# Sequence changes and the modelled interface of a minibinder for a YcaO domain-containing protein

## The target surface and the starting chain

The target is a YcaO domain-containing protein from Streptomycetaceae, and the sequence used here may be one domain of it. YcaO domains are best known for ATP-dependent chemistry on peptide backbones. The binder is a minibinder of 91 residues, built largely from helices.

Target sequence: MTIDAYLGTIDRLRRREFPAVPGRSAMVESGPGFHIAGLRIGQELGDADPAEVAEAAEEFEAELTALATALSLRWGEPRTIDLAGPLERTARGLPVRPPLDTLCGYVPWMHGWRVPGRWIGVGVGQGGPGLPFQLLAAVGEAG

Starting binder sequence: MIEQARFLIEFLKNASGAAIERLIFNLVRALLLLSKDDSDEAKEVKKEIFEEFKKVSDEIKNNEKLREFLEYISDNSDDDDFKKAIAEILK

This is the structural model for those sequences.
Amino acid sequence: MTIDAYLGTIDRLRRREFPAVPGRSAMVESGPGFHIAGLRIGQELGDADPAEVAEAAEEFEAELTALATALSLRWGEPRTIDLAGPLERTARGLPVRPPLDTLCGYVPWMHGWRVPGRWIGVGVGQGGPGLPFQLLAAVGEAG
Amino acid sequence: MIEQARFLIEFLKNASGAAIERLIFNLVRALLLLSKDDSDEAKEVKKEIFEEFKKVSDEIKNNEKLREFLEYISDNSDDDDFKKAIAEILK
């Protein structure tokens, strides 16, 4: 049920044209060459103890694994999209291509696939201590 | 998770400035996710993380949330070497 909903969202974003200017709806941020979707947003963790945070992280990681497994049946083995490099570039004030400039602030890595004309990524992000975990999908232009 | 942690370790070794705190935070998340993995490969990655954390201990020990997470990991570990490493990071 939940995985099927995520797959539907990703498939819709994969086919959707990229807008000429950045915009945001409730769960989707889009711009030239990208879409980012919040597939699931967790609870606030500001008052959570470490055990509660670990439990939430495990839950989101299990969902990511299930989603990546389902996507792999369609598109084959994913590769790791490393976002630590883009993070370091941003910290140095160097340019990073959207959506990596946004994603690197809260997603350390994603499972990635190439499809015709585009790349697709899924990962678990968190904006900072106390903020919710998020299961995310991203679509970008392929080179 | 082990592959992803290895990427983060390599970047932390060479990181400077504002990226250090985020990389530490992401590696603490990896430690939490690896907490029940007792494989030799997981133990080696955890050891590598702790060795790098010793080098950036000022960024960790003065961050209340990072301190809490590492104390949680230490309290829930049966590995005396991990407990000692965390104590050194936080002293």
């Amino acid at each position: 049920m939940t995985i099927d909903a995520y797959l539907g969202t990703i498939d819709r974003l994969r086919r959707r044209e990229f807008p000429a200017v950045p915009g945001r709806s409730a769960m989707v941020e889009s711009g030239p060459g990208f879409h980012i979707a919040g597939l699931r947003i967790g609870q606030e963790l500001g008052d959570a103890d470490p055990a509660e945070v670990a439990e939430a992280a495990e839950e989101f990681e299990a969902e990511l694994t299930a989603l990546a497994t389902a996507l792999s049946l369609r598109w084959g083995e994913p590769r790791t999209i490393d976002l630590a490099g883009p993070l370091e570039r941003t910290a140095r004030g160097l340019p990073v291509r959207p959506p990596l400039d946004t994603l690197c602030g809260y997603v350390p890595w994603m499972h990635g696939w190439r499809v015709p004309g585009r790349w697709i990524g899924v990962g678990v992000g968190q904006g900072g201590p106390g903020l919710p975990f998020q299961l995310l999908a991203a679509v970008g232009e392929a080179g | 998770m082990i592959e992803q942690a290895r990427f983060l370790i390599e970047f932390l070794k060479n990181a400077s400035g504002a990226a250090i705190e985020r990389l530490i935070f992401n590696l603490v998340r990896a430690l939490l996710l690896l907490s029940k993995d007792d494989s030799d490969e997981a133990k080696e990655v955890k050891k590598e993380i702790f060795e790098e954390f010793k080098k950036v201990s000022d960024e960790i020990k003065n961050n209340e949330k990072l301190r809490e997470f590492l104390e949680y990991i230490s309290d829930n570990s049966d590995d005396d070497d991990f407990k000692k490493a965390i104590a050194e990071i936080l002293k």

The target surface considered here combines several elements. One helix supplies Pro50, Ala51, Val53, Ala54, Ala57, Glu58 and Glu61; another supplies Ala84, Gly85, Leu87, Glu88 and Ala91. Strand residues Thr80, Asp82 and Trp109 lie among them, and loops contribute Leu45, Pro108, Phe133 and the glycine-rich stretch from Gln126 to Gly130. The surface is thus mostly apolar, with acidic side chains at intervals and exposed backbone in the loops.

The structures and the direction of every change in binding described below are computed, and no measurement has confirmed them. The starting design has no reliably predicted arrangement on the target, so its contacts cannot be listed.

## Helix 4 and the first turns of helix 1

The first mutant carries alanine in place of Tyr72, in helix 4 of the binder. It ranks worse than the starting design in the prediction, and the tyrosine stays. Neither version has a dependable modelled pose, so no contact can be compared. The replacement removes a large aromatic ring and leaves only a methyl group, and the loss of that surface is a plausible, though unproven, reason for the result.

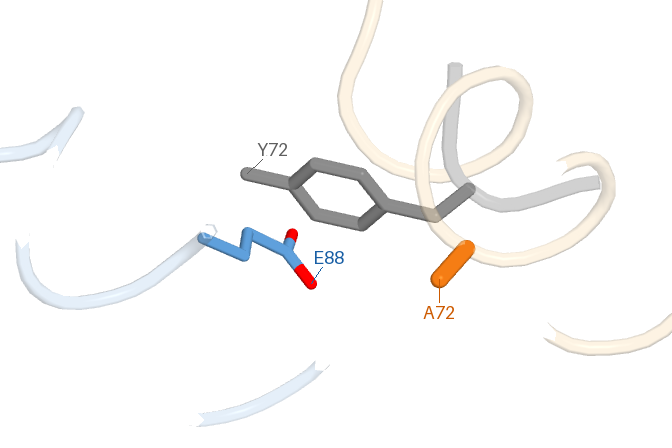
Close-up of alanine (orange) in place of binder Tyr72 (gray), with the old binder laid onto the new pose and target residue Glu88 in blue. In every panel, a dashed line is a polar contact in that particular model; some don't hold up in repeat predictions, and the text doesn't count them.

The next mutant combines two replacements: phenylalanine in place of Gln4, near the start of helix 1, and arginine in place of Lys65, in helix 4. The pair underperforms the starting design in silico, and neither replacement is kept. The first exchanges a polar amide for an aromatic ring; the second keeps the positive charge but changes the shape of the group that carries it. Because the two come together and neither side chain is placed with confidence before or after, the result cannot be assigned to one of them.

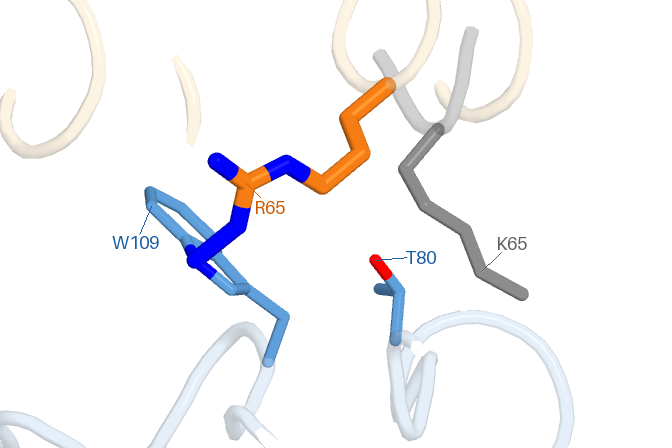
Close-up of the binder with arginine in place of Lys65, the old binder laid onto the new pose, and target residues Thr80 and Trp109 drawn.

Position 4 is then changed alone, with tyrosine in place of Gln4. This mutant also comes out behind in the prediction, and glutamine is retained. Tyrosine has a hydroxyl group but lacks the amide of glutamine, and it is considerably bulkier. Either difference could matter. The model gives no trustworthy placement of either side chain, so the contacts do not decide between them.

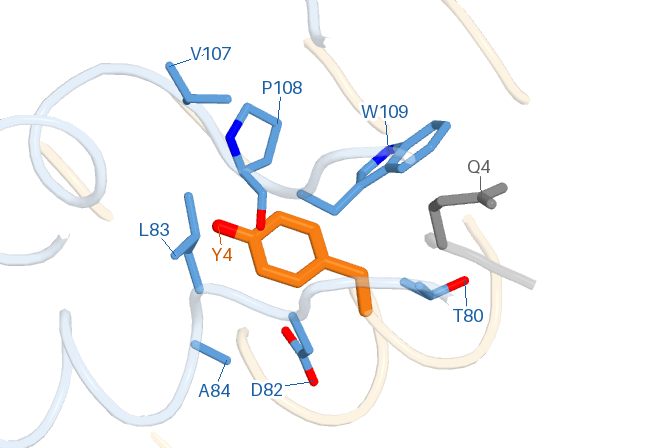
Close-up of tyrosine in place of binder Gln4, with target residues including Asp82, Pro108 and Trp109 drawn.

Another double mutant alters helix 1 further along, with methionine in place of Phe11 and serine in place of Asn14. It is computed to be unfavorable, and the starting design remains the best design so far. Methionine is apolar like phenylalanine but flexible and not aromatic, while serine is polar like asparagine but shorter. With no firm pose on either side of the comparison, the modelled contacts offer no explanation, and the two effects remain entangled.

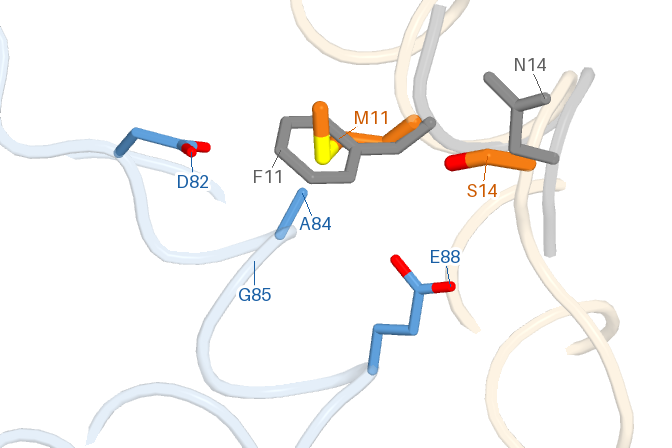
Close-up of methionine in place of binder Phe11 and serine in place of Asn14, with target residues Asp82, Ala84, Gly85 and Glu88 drawn.

Back in helix 4, leucine is placed at position 69 in place of Phe69. This mutant outperforms the starting design in silico and becomes the best design so far, so Leu69 is carried forward. The phenylalanine has no confident placement to compare, but the new leucine is modelled against target residues Pro50 and Val53. A compact aliphatic side chain suits these two small apolar partners, which probably contributes to the gain.

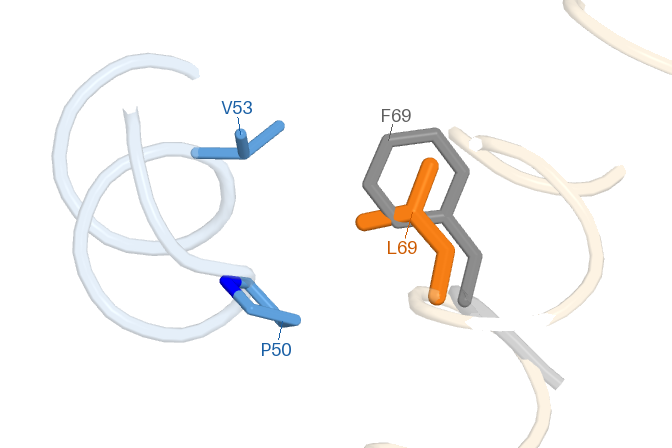
Close-up of leucine in place of binder Phe69, with target residues Pro50 and Val53 drawn.

## Helix 1 and the turn into helix 2

With Leu69 in place, position 4 is revisited, with methionine in place of Gln4. The mutant ranks worse in the prediction, and Gln4 stays. In the best design so far, the glutamine rests against target residue Trp109; with methionine, no dependable pose is returned. Methionine is similar in length to glutamine but has no amide, so the loss of polarity is a reasonable suspect.

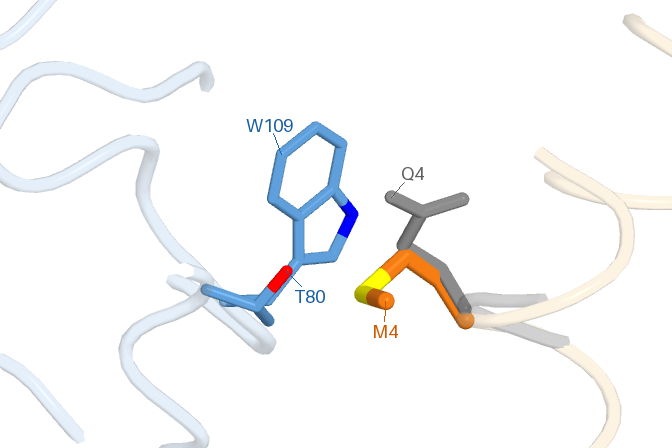
Close-up of methionine in place of binder Gln4, with target residues Thr80 and Trp109 drawn.

The following mutant has glycine in place of Ala19, at the beginning of helix 2. It comes out behind the best design so far in the prediction, and alanine is kept. Ala19 makes only light contact with target residues Leu87, Glu88 and Ala91, and with glycine the modelled arrangement is no longer reliable. Glycine lacks the methyl group and makes a helix more flexible, which may be why so small a change is unfavorable.

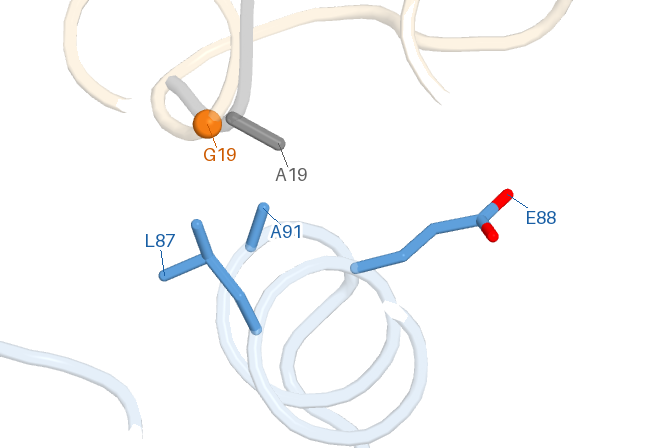
Close-up of glycine in place of binder Ala19, with target residues Leu87, Glu88 and Ala91 drawn.

Methionine in place of Phe11 is now tested without a change at position 14. In silico it performs about as well as the best design so far, which is left as it is. Phe11 lies against target residues Ala84 and Gly85, whereas Met11 keeps only the contact with Ala84. Elsewhere, binder residue Phe25 gains a contact with target residue Gly128. Both side chains at position 11 are large and apolar, which fits their similar standing.

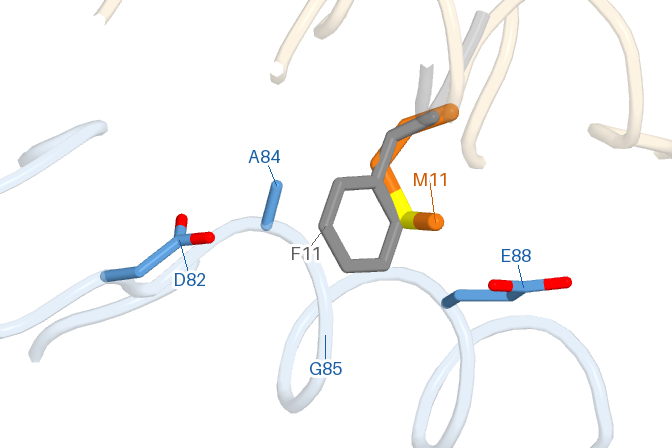
Close-up of methionine in place of binder Phe11, with target residues Asp82, Ala84, Gly85 and Glu88 drawn.

Position 19 is tried again, this time with glutamic acid in place of Ala19. The replacement is computed to be unfavorable, and Ala19 remains. The light contacts of the alanine with Leu87, Glu88 and Ala91 give way to a model without a confident pose. Glutamic acid is longer than alanine and negatively charged, and its charge would be repelled by the target's Glu88 if the two stayed close.

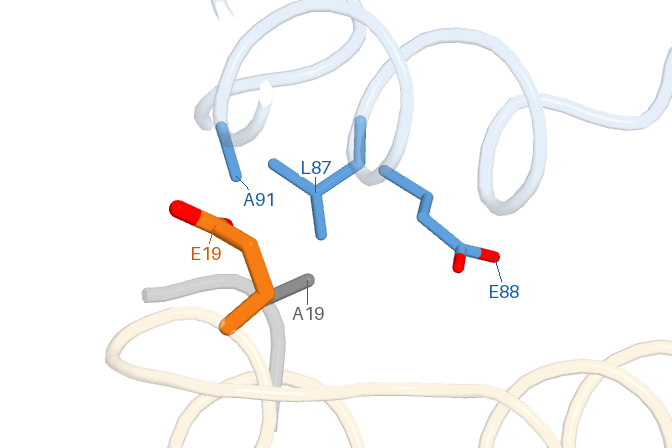
Close-up of glutamic acid in place of binder Ala19, with target residues Leu87, Glu88 and Ala91 drawn.

Near the end of helix 1, the next mutant has leucine in place of Asn14. It underperforms the best design so far in silico, and the asparagine is retained. Asn14 sits at the edge of the interface, just within reach of target residues Glu88 and Arg92, and the leucine mutant has no firmly predicted arrangement. Since both neighbors are charged, a polar side chain is probably the more comfortable one here.

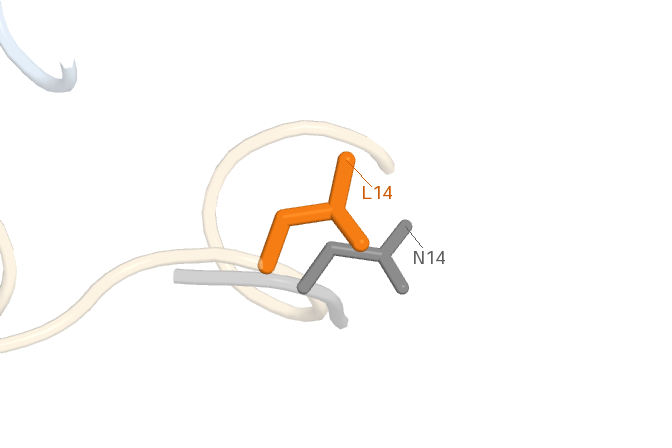
Close-up of leucine in place of binder Asn14, with no target residue close enough to be drawn.

## The edge of helix 4 and the Asp82 contact

In helix 4, histidine is introduced in place of Glu68. The mutant ranks worse than the best design so far in the prediction, and the glutamic acid stays. Glu68 has only a marginal contact with target residue Pro50, and the histidine version has no reliable pose. The replacement removes a negative charge and adds an aromatic ring, but so slight a starting contact does not explain why this matters.

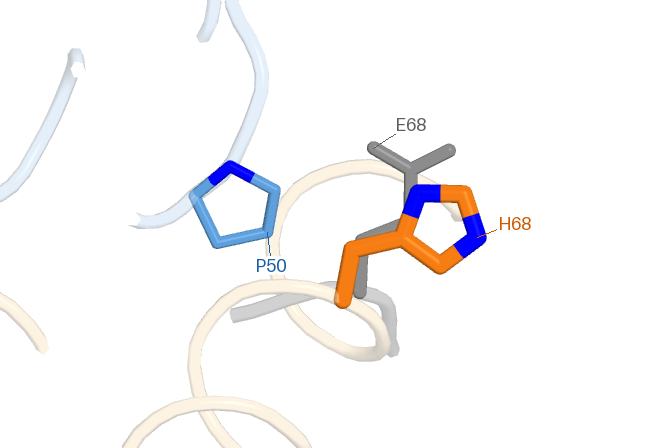
Close-up of histidine in place of binder Glu68, with target residue Pro50 drawn.

Helix 1 is changed next at position 7, with asparagine in place of Phe7. This mutant comes out far ahead in the prediction. It becomes the best design so far, and Asn7 is carried forward alongside Leu69. Phe7 merely grazes target residue Asp82, while Asn7 forms a hydrogen bond with it; in addition, Phe25 of the binder gains a contact with Gly128. A phenylalanine side chain cannot form a conventional hydrogen bond with an acidic group, whereas an amide can, and this likely accounts for part of the large gain.

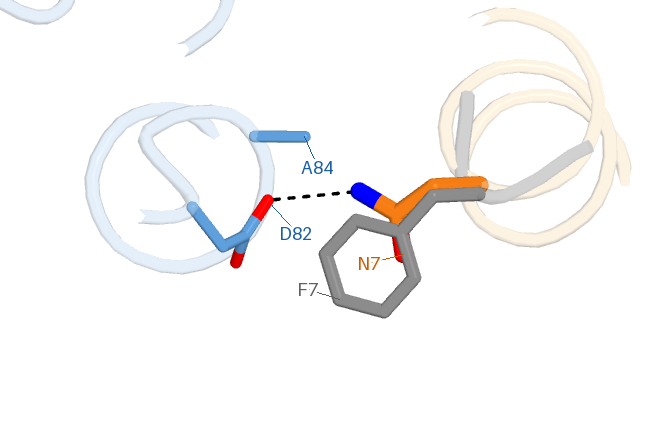
Close-up of asparagine in place of binder Phe7, with target residues Asp82 and Ala84 drawn.

## Helix 2 against the glycine-rich loop

Attention turns to the middle of helix 2, where tyrosine takes the place of Phe25. The mutant is computed to be strongly unfavorable, and phenylalanine is kept. Phe25 lies against target residues Gln126, Gly128 and Pro129. Tyr25 retains Gln126 and Pro129, adds a hydrogen bond to Gln126, and loses Gly128. The extra bond evidently does not compensate in the prediction. The added hydroxyl may be poorly accommodated in a largely apolar contact, although the modest shift in contacts does not explain the size of the loss.

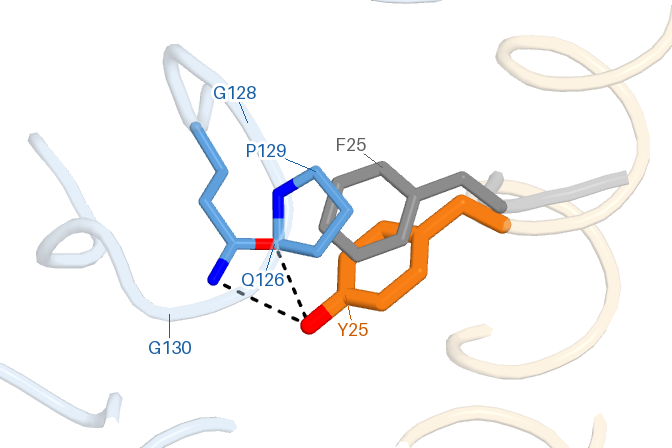
Close-up of tyrosine in place of binder Phe25, with target residues Gln126, Gly128, Pro129 and Gly130 drawn.

The same tyrosine is then paired with a neighboring replacement, arginine in place of Asn26. This double mutant also ranks far worse in the prediction, and neither replacement is adopted. Tyr25 now bonds to the backbone of Gly127, and Arg26 bonds to the backbone of Cys104 while keeping the contact of Asn26 with Pro108. In exchange, binder residue Leu8 loses Pro108, and Arg22 loses its hydrogen bonds to the backbone of Gln126 and Gly127. Tyrosine alone is already strongly unfavorable, so the share due to arginine is unclear from this pair.

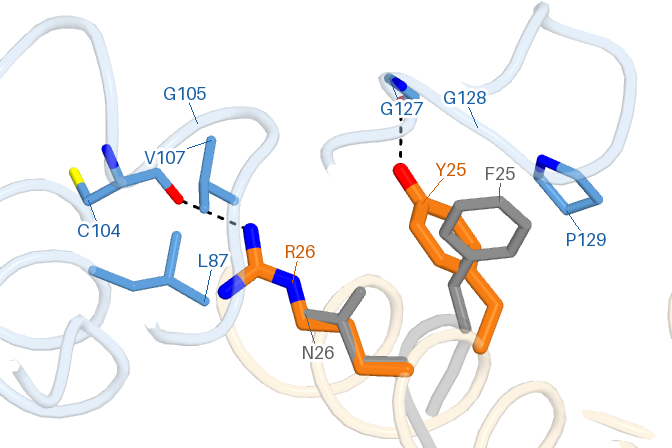
Close-up of tyrosine in place of binder Phe25 and arginine in place of Asn26, with target residues including Cys104, Gly127 and Pro129 drawn.

Arginine in place of Asn26 is next examined by itself. It underperforms the best design so far in silico, and Asn26 stays. As in the double mutant, the arginine keeps Pro108 and gains a hydrogen bond to the backbone of Cys104. Leu8 again loses its contact with Pro108, and Arg22 loses its bond to the backbone of Gln126. The larger, charged side chain seems to win its own bond at the expense of its neighbors.

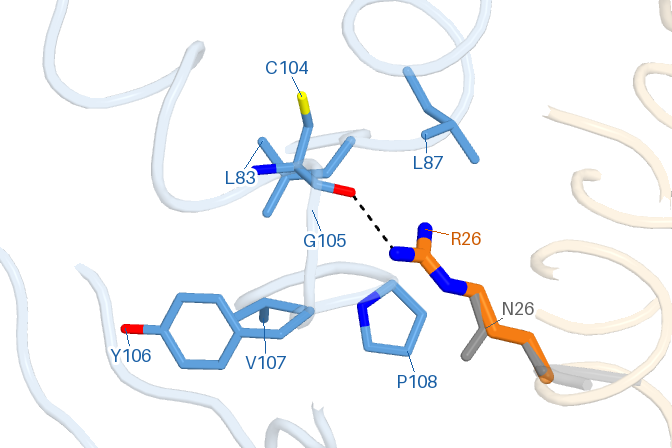
Close-up of arginine in place of binder Asn26, with target residues including Cys104, Gly105 and Pro108 drawn.

## The chain end and helix 1 once more

The last residue of the binder is altered in the following mutant, with serine in place of Lys91. Its predicted binding is essentially unchanged, and the best design so far is left as it is. Neither the lysine nor the serine has a lasting contact with the target. A position that does not touch the partner can usually lose a charge at little cost, and that is the simplest reading here.

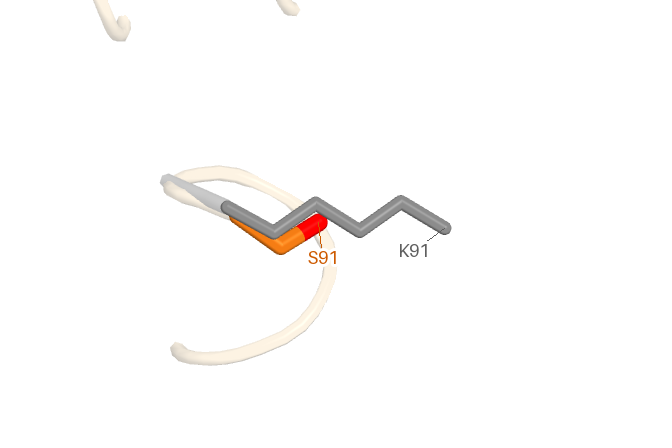
Close-up of serine in place of binder Lys91, with no target residue close enough to be drawn.

Phenylalanine in place of Gln4 returns, now without a change at position 65. The mutant comes out far behind in the prediction, and the glutamine remains. Gln4 rests on target residue Trp109, and the phenylalanine version has no trustworthy pose. An aromatic partner for a tryptophan might look attractive, yet the prediction goes the other way, perhaps because the ring lacks the polar amide.

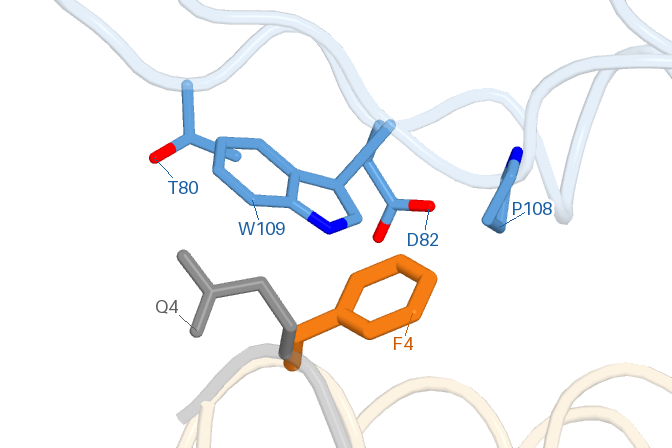
Close-up of phenylalanine in place of binder Gln4, with target residues Thr80, Asp82, Pro108 and Trp109 drawn.

A further double mutant joins leucine in place of Ile9, in helix 1, with arginine in place of Asn26. It ranks level with the best design so far in the prediction, and neither replacement is carried forward. Position 9 has no steady target contact in either form. Arg26 bonds to the backbone of Cys104 and Gly105 and still touches Pro108. The backbone of binder residue Ser16 gains a hydrogen bond to Glu88, and Ala18 reaches Ala91, but Leu8 loses Pro108 and Arg22 loses its bond to the backbone of Gln126. Arginine alone is unfavorable, so Leu9 may offset some of the cost; without a test of Leu9 alone, this stays a suggestion.

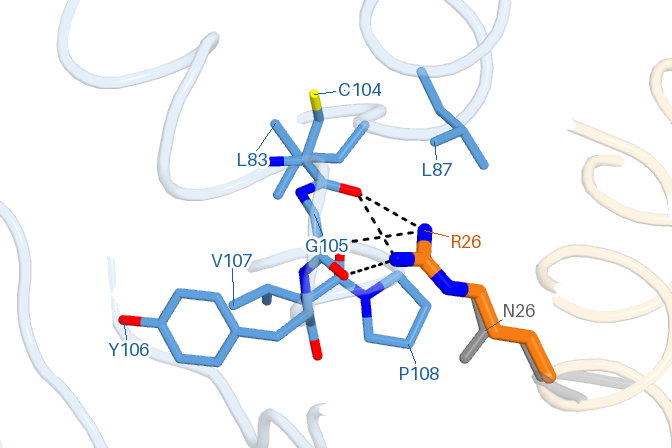
Close-up of arginine in place of binder Asn26 in the double mutant, with target residues including Cys104, Gly105 and Pro108 drawn.

## Positions 25 and 29 on helix 2

Two replacements on helix 2 are made together: leucine in place of Phe25 and asparagine in place of Arg29. The pair outperforms the best design so far in silico, and both are carried forward. Leu25 keeps the contacts of the phenylalanine with Gln126, Gly128 and Pro129. Arg29 touches Pro108, Val124 and Phe133 and bonds to the backbone of Val124; Asn29 keeps only Phe133 of these but forms a hydrogen bond with Gln126. Binder residue Leu66 also gains a contact with Pro129. The smaller side chains may allow a closer fit at the loop, but the gain belongs to the pair and cannot be divided.

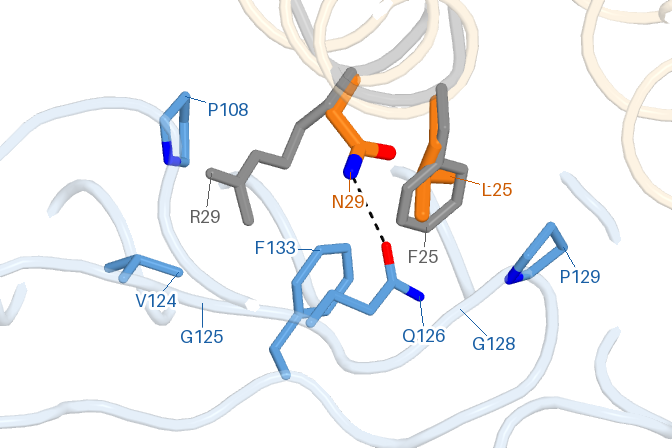
Close-up of leucine in place of binder Phe25 and asparagine in place of Arg29, with target residues including Val124, Gln126, Pro129 and Phe133 drawn.

## The best design overall

This last mutant is the best design overall. It differs from the starting chain by Asn7, Leu25, Asn29 and Leu69, is computed to bind far better than that chain, and has a confidently predicted interface.

Final binder sequence: MIEQARNLIEFLKNASGAAIERLILNLVNALLLLSKDDSDEAKEVKKEIFEEFKKVSDEIKNNEKLRELLEYISDNSDDDDFKKAIAEILK

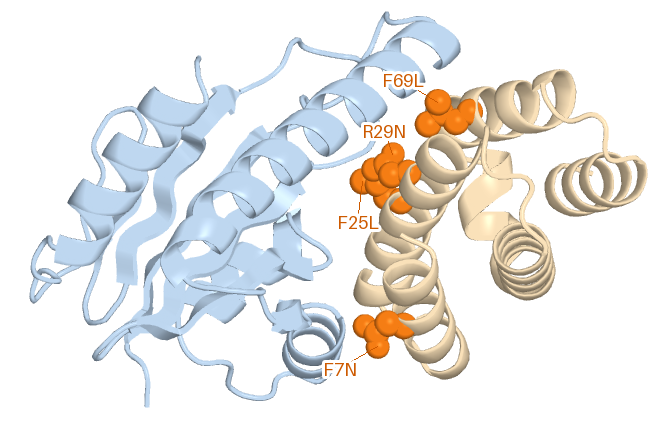
The whole final complex, with the target in pale blue, the binder in pale orange, and the side chains that differ from the starting design as orange spheres.

## What this target wants from a binder

The predictions favor a binder that covers the apolar helices with well-fitted hydrophobic side chains and places polar groups only where the target can answer them. On helix 4, Leu69 against Pro50 and Val53 is preferred to phenylalanine. Tyr72, which lies over Pro50, Ala51 and Ala54 in the final model, is preferred to alanine. Leu32 and Leu33 extend the apolar contact to Ala54 and Ala57, though neither is varied here.

On helix 1, the predictions favor a side chain that can hydrogen-bond to Asp82 at position 7, where asparagine is far better than phenylalanine. At position 4, beside Trp109, glutamine is favored over phenylalanine, tyrosine and methionine, so added bulk or lost amide chemistry is best avoided. Position 11 needs a large apolar side chain, and phenylalanine and methionine serve about equally. Asparagine is preferred to leucine at position 14; serine is tried there only together with Met11, so its own effect is unknown.

On helix 2, position 19 favors alanine, with both glycine and glutamic acid predicted to be worse. Position 25 needs an apolar side chain against Gln126, Gly128 and Pro129: tyrosine is strongly disfavored, while leucine is favorable in combination with Asn29. Arginine at position 26 is best avoided unless something else compensates for the neighboring contacts it disturbs. The side chains of Arg22 and Lys65 hydrogen-bond to exposed target backbone in the final model and seem worth preserving, although Arg22 is never replaced and Lys65 is changed only alongside Gln4. Position 91, away from the interface, appears free to vary.